# Mutating a nanobody against an Hpt domain

The target is an Hpt domain-containing protein from Candidatus Aminicenantes bacterium.

Target sequence: MTQGKKSLEPEVIDLPSVLERIGGDETFLQELLKIYLEEFQSKVSELEKAVANQNFSAIQELGHSLKGSSANLSLLELQRVAYSIEMAGREANLGQSQENLKKIKEAFDRLRTYLADCNWWKSSE

Starting nanobody, numbered sequentially rather than by an antibody scheme: QVQLQESGGGLVQAGGSLRLSCAASGSTISDDPAGWYRQAPGKQREFVAISIFGFTYYAGSVKGRFTISRDNAKNTVYLQMNSLEPEDTAVYYCNVFIDGVDYWGQGTQVTVSA

The predicted pose of the binder on its target:
């Protein structure tokens, strides 16, 4: 059941850290996460266009923005991949930009899967 | 290196007001979570207020009396404390959370006398 926690890092979200930051309120956390999910969809759409147009300044800026938003909610994998996007943009590395765009979408899917299994999370279907 | 300098603490009578300031240096903090926490003698540090994603959120014990705000031109976060009560006596700490790292000020003493 929860036996694998020791062998698995809390890569998706560090719940203790983010809850401590906001006073332990899971309802407020849910509100913040819903805002993040909407922002992510918008930023990934912009990132797709930036990569297609080889707009490395935009790639760097979008990576930086996603890194900050992810860090604010202790979304560790998303933060790490967003940092790699920022660096790929800073270095004008198209190959790494394309690879990390794929990776950040995969990390987002893992977040959505994680949240679907949380008893405090209510999807706004 | 990010550094936070708190000020504005002191001794005040119950019912009075204080404004705490937290000036940041070494990084611009306009978009980062910033908050206030307090620690009374013999107790654990507790949440007071946070500004995050453009929202403000407060501990129930201070809601309606305390207001967190920012002045981005001064790179500073404030806590306006009104209708102070003796139970608000504590060391108040500013926190800013930048890219996964918590930065804390040194703390400023607030003492509310009956």
């Amino acid at each position: 059941m929860t036996q694998g926690k020791k062998s698995l890092e809390p890569e998706v979200i560090d719940l203790p850290s983010v809850l401590e930051r906001i006073g332990g309120d899971e309802t407020f956390l849910q509100e913040l996460l819903k805002i993040y999910l909407e922002e992510f969809q918008s930023k990934v759409s912009e990132l797709e266009k930036a990569v297609a147009n080889q707009n490395f300044s935009a790639i760097q800026e979008l990576g930086h923005s996603l890194k900050g938003s992810s860090a604010n909610l202790s979304l560790l994998e998303l933060q790490r991949v967003a940092y790699s996007i920022e660096m790929a943009g800073r270095e004008a590395n198209l190959g790494q930009s394309q690879e990390n765009l794929k990776k950040i979408k995969e990390a987002f899917d893992r977040l959505r899967t994680y949240l679907a299994d949380c008893n405090w999370w209510k999807s706004s279907e | 290196q990010v550094q936070l300098q708190e000020s504005g603490g002191g001794l005040v009578q119950a019912g009075g007001s204080l404004r705490l300031s937290c000036a940041a240096s070494g990084s611009t903090i306009s978009d980062d979570p910033a908050g206030w926490y307090r620690q009374a003698p013999g107790k654990q540090r507790e949440f007071v207020a946070i500004s995050i994603f453009g929202f403000t959120y407060y501990a129930g014990s201070v809601k309606g009396r305390f207001t967190i705000s920012r002045d981005n031109a001064k790179n500073t976060v404030y806590l306006q404390m009104n209708s102070l009560e003796p139970e608000d006596t504590a060391v108040y700490y500013c926190n800013v959370f930048i890219d996964g790292v918590d930065y804390w000020g040194q703390g400023t003493q607030v003492t509310v006398s009956a």

Every structure and outcome here is a computational prediction, untested by experiment.

## 1. p.Tyr57Val

What happens when the binder's CDR2 tyrosine shrinks to valine?

Prediction: The variant underperforms the starting design in silico and is dropped. Tyr57 hydrogen-bonds to target Asp25 and lies against both it and Phe28. Valine keeps only the Phe28 contact, which suggests that this position needs a polar group within reach of Asp25.

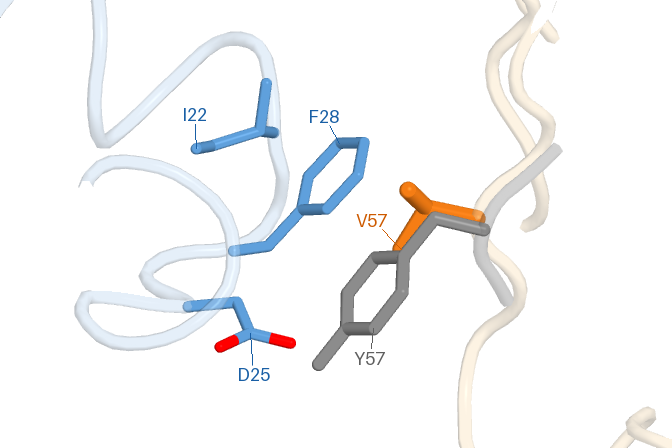
Close-up of p.Tyr57Val, with the old side chain gray, the new one orange, and target Ile22, Asp25 and Phe28 blue. Only one of the repeated predictions is pictured each time, with dashes for its possible hydrogen bonds; some don't hold up in repeat predictions, and the text doesn't count them.

## 2. p.Ile50Tyr

How does an aromatic ring fare in place of this CDR2 isoleucine?

Prediction: The mutation is predicted to be deleterious, so the parent sequence stands. Ile50 touches target Arg21; tyrosine adds target Ile22, while binder Ile52 gains target Asn72. These extra contacts do not explain the setback, though the ring may be too bulky here.

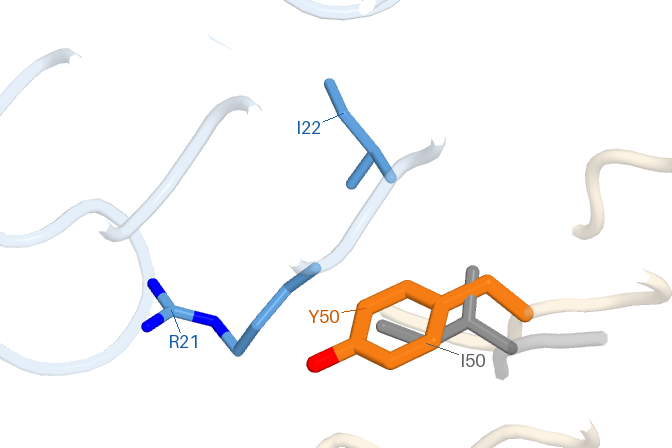
The p.Ile50Tyr mutation beside target Arg21 and Ile22.

## 3. p.Phe53Met

What if a CDR2 phenylalanine becomes methionine?

Prediction: The variant is expected to be a much stronger binder and becomes the parent sequence. Phe53 contacts target Leu32, Ser69, Asn72 and Leu73. Methionine keeps the leucines and trades the polar pair for Ile35, while binder Phe97 loses target Asn72. A flexible, nonpolar chain probably fits these aliphatic helix residues better than a rigid ring does.

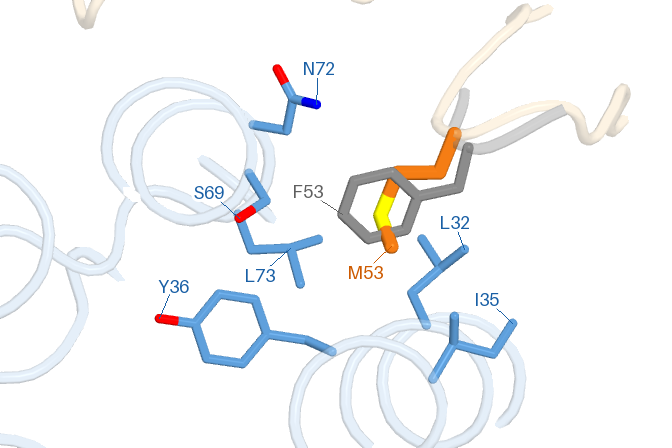
The p.Phe53Met mutation among target Leu32, Ile35, Ser69, Asn72 and Leu73.

## 4. p.Tyr57Asn

Back at CDR2 position 57, what does asparagine do?

Prediction: It is predicted to boost binding and is carried forward. Like tyrosine, it hydrogen-bonds to target Asp25 and touches Phe28, but it also bonds to the backbone of target Ile22. Elsewhere, target Arg21 gains binder Pro33 and loses Ile50, and binder Ile52 meets target Ile22. The compact amide seems to supply the hydrogen bonding that valine cannot.

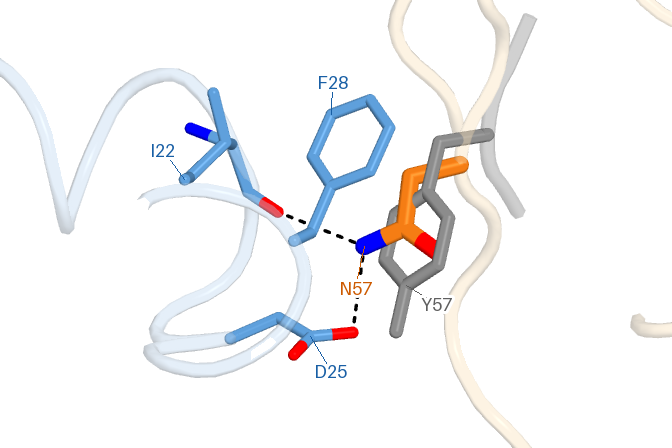
The p.Tyr57Asn mutation with target Ile22, Asp25 and Phe28.

## 5. p.Pro33Ile + p.Ile52Leu

What comes of pairing isoleucine in CDR1 with leucine in CDR2?

Prediction: The pair is predicted to diminish binding sharply and is discarded. Position 33 keeps target Asn72 but loses Arg21. Position 52 keeps target Leu32 but exchanges Ile22 and Phe28 for Asn72. Losing proline's rigidity or isoleucine's hydrophobic fit could be responsible; this variant cannot separate them.

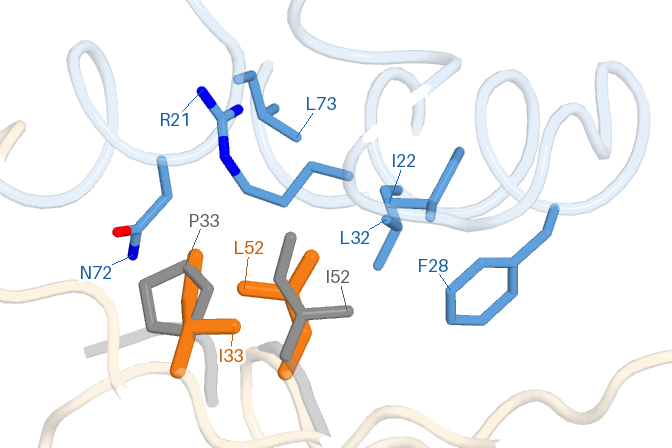
The p.Pro33Ile + p.Ile52Leu mutations near target Arg21, Ile22, Phe28, Leu32 and Asn72.

## 6. p.Met53Leu + p.Phe55Arg

How does CDR2 respond to a leucine and an arginine together?

Prediction: The combination is predicted to be neutral and is not kept. Leu53 holds target Leu32 and Leu73 but loses Ile35. Arg55 retains phenylalanine's contacts with target Phe28, Leu32 and Ile35 and adds a salt bridge to Glu31. The backbone of binder Asp31 also bonds to target Asn72. Gains and losses may cancel.

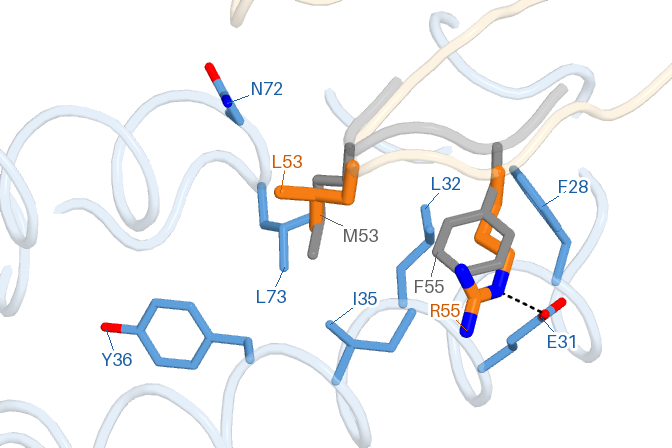
The p.Met53Leu + p.Phe55Arg mutations with target Phe28, Glu31, Leu32, Ile35 and Leu73.

## 7. p.Ile50Met

What does methionine do at CDR2 position 50?

Prediction: A weaker binder is expected, so isoleucine stays. In the parent sequence, Ile50 rests against target Ile22. Methionine reaches target Arg21 as well, and binder Ile52 gains target Asn72. As with tyrosine, added contact brings no benefit, perhaps because the site prefers a compact, branched side chain.

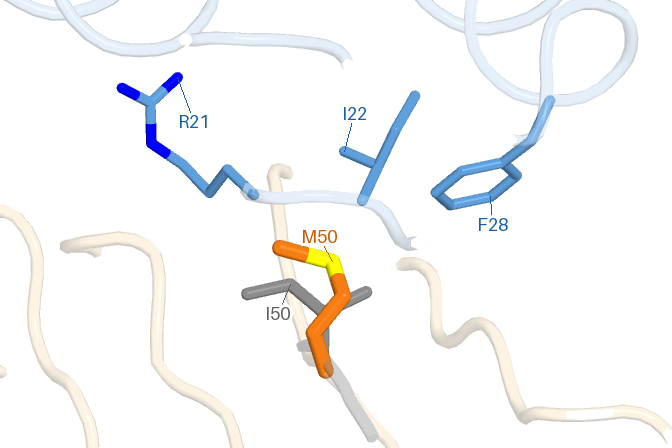
The p.Ile50Met mutation beside target Arg21, Ile22 and Phe28.

## 8. p.Gly100Lys

What if a CDR3 glycine acquires a long, positive side chain?

Prediction: The variant matches the parent sequence in silico, and glycine remains. Gly100 has no persistent contact with the target. Lysine leans on target Gln79, which also gains a hydrogen bond from binder Asp99, but these additions apparently bring little net gain.

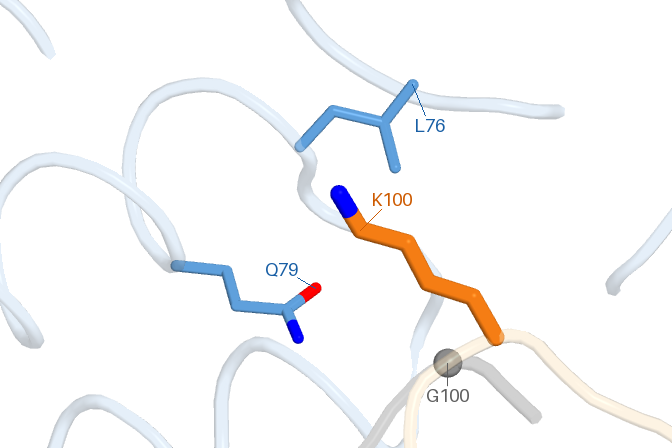
The p.Gly100Lys mutation near target Leu76 and Gln79.

## 9. p.Asp31Phe + p.Asn57Tyr

What follows when CDR1 takes a phenylalanine and CDR2 regains its tyrosine?

Prediction: The pair is predicted to be strongly deleterious and is rejected. Position 31 only grazes target Asn72 with either residue. Tyr57 keeps the bond to target Asp25 but loses that to the Ile22 backbone. Binder Ile52 also loses target Ile22, while binder Ile50 gains target Arg21. The reversion probably contributes, but the share due to Phe31 is unknown.

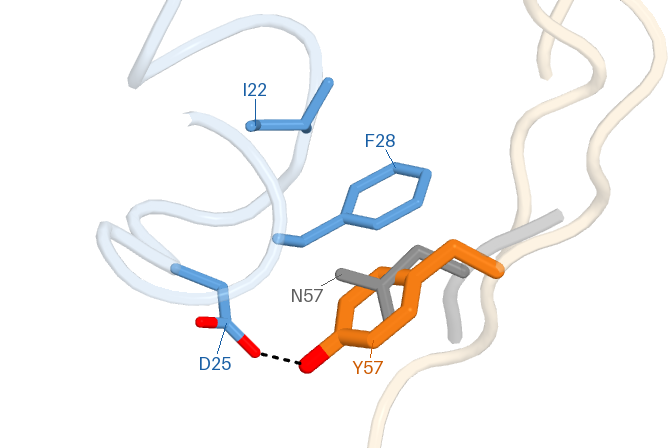
The p.Asn57Tyr mutation with target Ile22, Asp25 and Phe28.

## 10. p.Phe97Tyr

What is the effect of adding a hydroxyl to this CDR3 ring?

Prediction: Binding is expected to be about the same, so the parent sequence is retained. Both rings lie against target Arg21, and tyrosine also hydrogen-bonds to it. That bond may merely replace those that both groups would otherwise make with water.

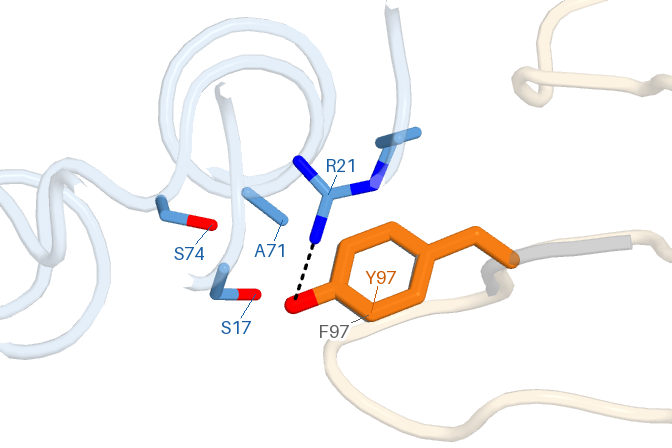
The p.Phe97Tyr mutation among target Ser17, Arg21, Ala71 and Ser74.

## 11. p.Met53Tyr + p.Thr56Phe

How do two more aromatic residues fare in CDR2?

Prediction: The variant underperforms in silico and is set aside. Tyr53 keeps target Leu32 and Leu73 but swaps Ile35 for Ser69 and Asn72, bonding to the Ser69 backbone. Position 56 hardly reaches target Phe28 either way, and binder Ile52 loses target Ile22. The return to Phe53-like contacts suggests that a ring at 53 is unfavorable, though Phe56 may contribute.

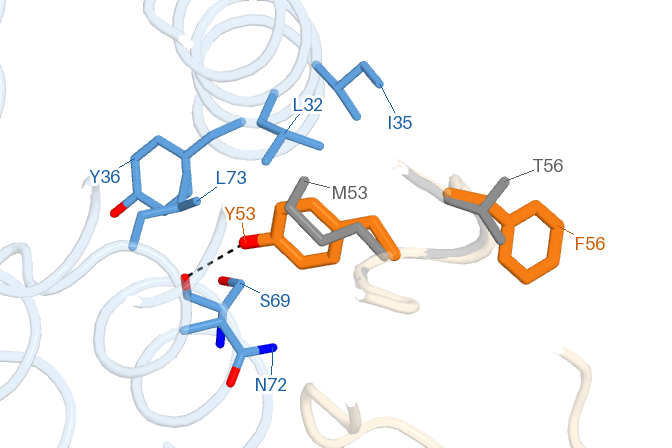
The p.Met53Tyr + p.Thr56Phe mutations with target Leu32, Ile35, Ser69, Asn72 and Leu73.

## 12. p.Ile50Lys + p.Asn57Leu

What if CDR2 gains a charge at 50 and a nonpolar residue at 57?

Prediction: A far weaker binder is expected, and neither mutation is kept. In the parent sequence, Ile50 touches target Ile22, and Asn57 bonds to target Ile22 and Asp25. The variant cannot be placed reliably on the target, so its contacts are unknown. Leucine's side chain cannot hydrogen-bond, and lysine might repel target Arg21, but both explanations are conjecture.

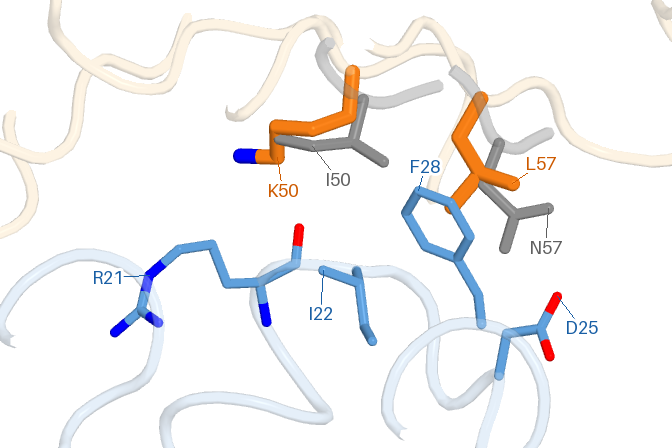
The p.Ile50Lys + p.Asn57Leu mutations with target Arg21, Ile22, Asp25 and Phe28.

## 13. p.Met53Ile + p.Phe55Trp

How does CDR2 handle a branched chain alongside a larger ring?

Prediction: The variant underperforms by a wide margin in silico, leaving the parent sequence in place. Ile53 keeps target Leu32 and Leu73 but loses Ile35. Trp55 touches the same target residues as phenylalanine, and the backbone of binder Asp31 bonds to target Asn72. Neutral variant 6 shows similar changes, so the difference may lie in side-chain shape or in that variant's salt bridge.

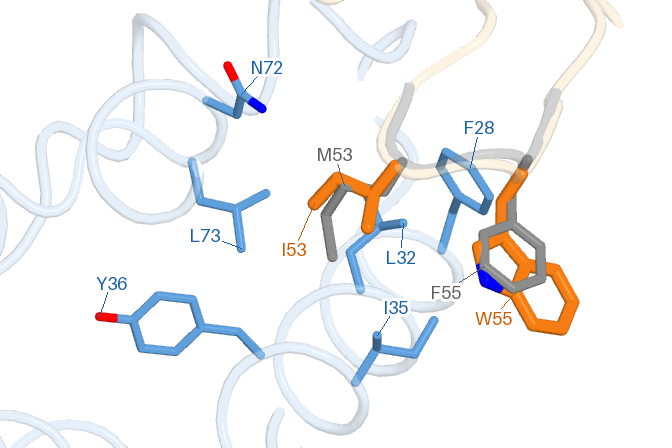
The p.Met53Ile + p.Phe55Trp mutations among target Phe28, Leu32, Ile35 and Leu73.

## 14. p.Asn57Tyr + p.Asp99Asn

What happens when tyrosine returns to CDR2 and CDR3 loses a negative charge?

Prediction: Together they are predicted to diminish binding and are not adopted. Position 99 still only brushes target Ala71 and Gln79, while Tyr57 again forfeits the bond to the target's Ile22 backbone. Binder Ile52 loses target Ile22, and target Arg21 trades binder Pro33 for Ile50. This reverses the changes of variant 4, making position 57 the likelier cause.

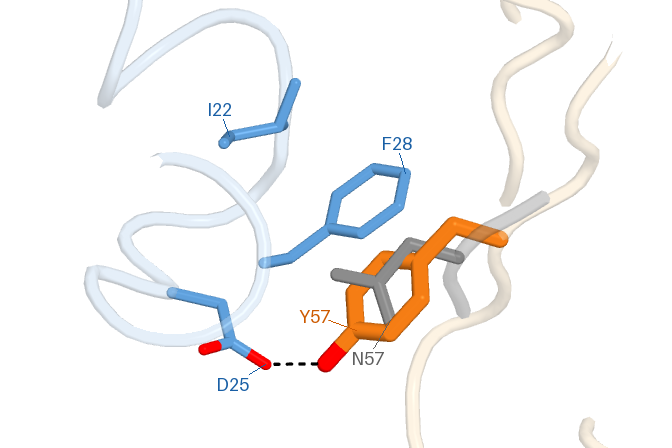
The p.Asn57Tyr mutation beside target Ile22, Asp25 and Phe28.

## 15. p.Pro33Leu

What does replacing the CDR1 proline do on its own?

Prediction: Leucine is predicted to be highly deleterious, so proline stays. Pro33 touches target Arg21 and Asn72, whereas leucine keeps only Arg21. Binder Ile50 and Ile52 both lose target Ile22, and Ile52 picks up target Asn72. Proline's small, rigid ring may help seat the neighboring CDR2 residues.

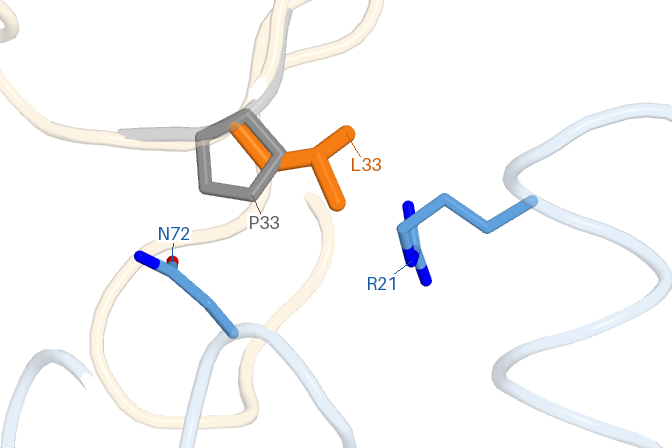
The p.Pro33Leu mutation near target Arg21 and Asn72.

## 16. p.Asp99Lys

What comes of reversing this charge in CDR3?

Prediction: The mutation is predicted to be neutral and is left behind. Aspartate makes only glancing contact with target Ala71 and Gln79. Lysine sits near the like charge of target Lys67, and binder Pro33 loses target Arg21. Neither carries an evident cost, perhaps because flexible lysines can ease their repulsion in solvent.

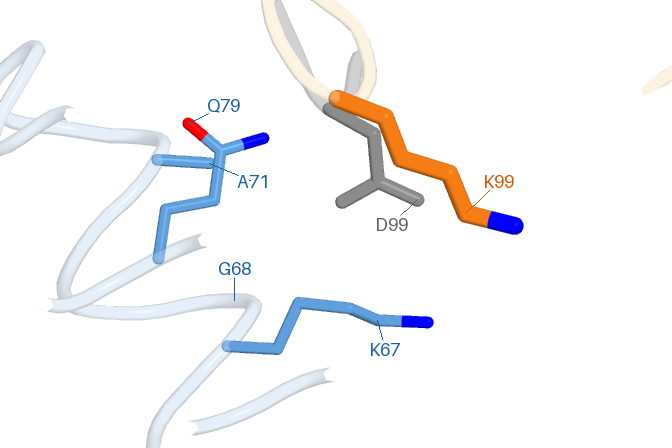
The p.Asp99Lys mutation with target Lys67, Gly68, Ala71 and Gln79.

## 17. p.Phe97Leu + p.Asp99Leu

How do two leucines fare in CDR3?

Prediction: The pair is predicted to be beneficial and joins the parent sequence. Leu97 keeps target Arg21 and adds Asn72. Leu99, unlike the loosely engaged aspartate, rests against target Lys67 and makes a backbone hydrogen bond to Gln79. Target Arg21 gains packing from binder Tyr37, Phe47 and Ile50 while losing Pro33, and binder Ile52 loses target Ile22. The leucines may suit the nonpolar stems of arginine and lysine, but neither can be credited alone.

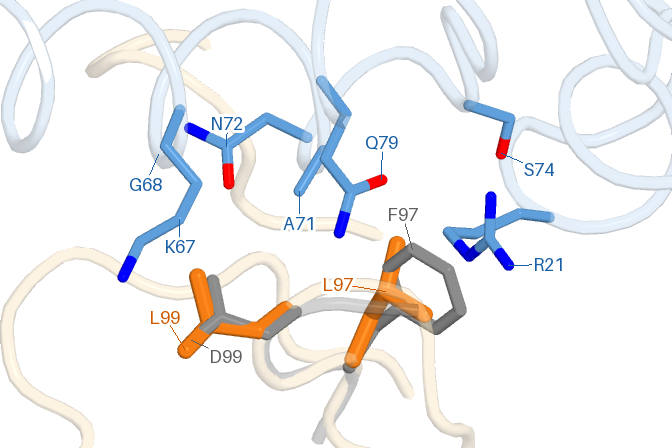
The p.Phe97Leu + p.Asp99Leu mutations among target Arg21, Lys67, Asn72 and Gln79.

## 18. p.Pro33Leu

With CDR3 changed, what does leucine now do at CDR1 position 33?

Prediction: The variant is again expected to be a much weaker binder and is rejected. Proline touches target Asn72, whereas leucine touches Arg21 instead. Binder Tyr37 stops packing against target Arg21, and binder Leu99 loses its backbone bond to target Gln79. In both backgrounds, the disturbance appears to spread beyond CDR1.

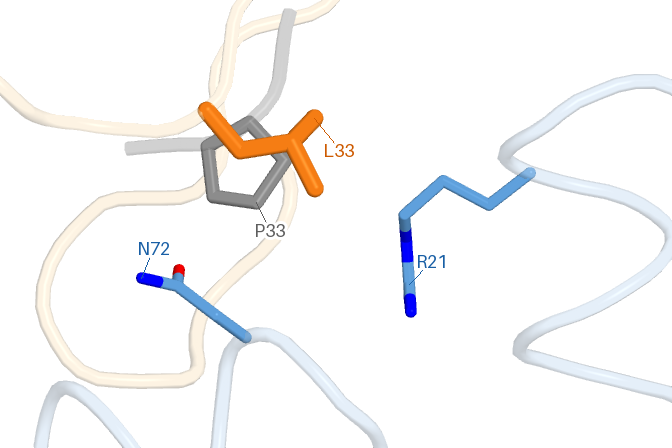
The p.Pro33Leu mutation beside target Arg21 and Asn72.

## What does this target want from a binder?

The best design overall is variant 17, carrying p.Phe53Met + p.Tyr57Asn + p.Phe97Leu + p.Asp99Leu. It far outperforms the starting nanobody in silico, and its interface is predicted with confidence.

Final sequence: QVQLQESGGGLVQAGGSLRLSCAASGSTISDDPAGWYRQAPGKQREFVAISIMGFTNYAGSVKGRFTISRDNAKNTVYLQMNSLEPEDTAVYYCNVLILGVDYWGQGTQVTVSA

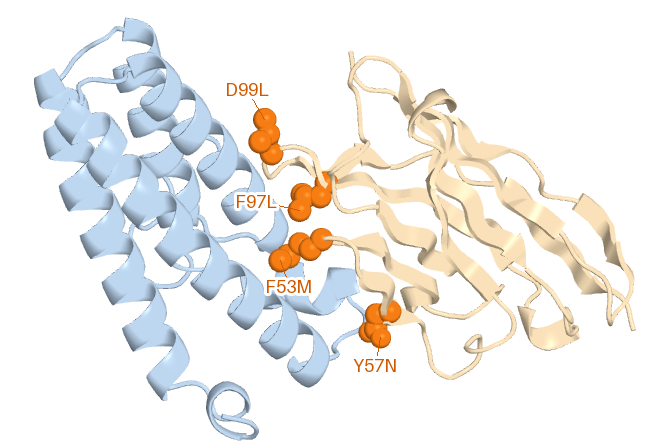
The whole final complex, with the target pale blue, the binder pale orange and the side chains that differ from the start as orange spheres.

The predictions favor a hydrophobic CDR2 surface, with Ile52, Met53 and Phe55 covering target Phe28, Leu32, Ile35 and Leu73. Flexible methionine at 53 gives the largest improvement. Position 57 does best with a compact polar side chain, asparagine, that bonds to both target Asp25 and the Ile22 backbone.

Target Arg21 is the other focus. Binder framework residues Tyr37 and Phe47 surround it together with Ile50 and Leu97; Tyr37 also bonds to its backbone, and CDR3 Asp102 forms a salt bridge with it. Leucines at binder positions 97 and 99 are favored as a pair, with Leu99 engaging target Lys67 and Gln79.

The predictions argue against replacing binder Pro33 with a larger aliphatic residue, lengthening Ile50, placing a ring at 53, combining Ile53 with Trp55, or making 57 nonpolar. An added contact is not enough in itself: several variants gain a hydrogen bond, a salt bridge or extra packing with no improvement in predicted binding.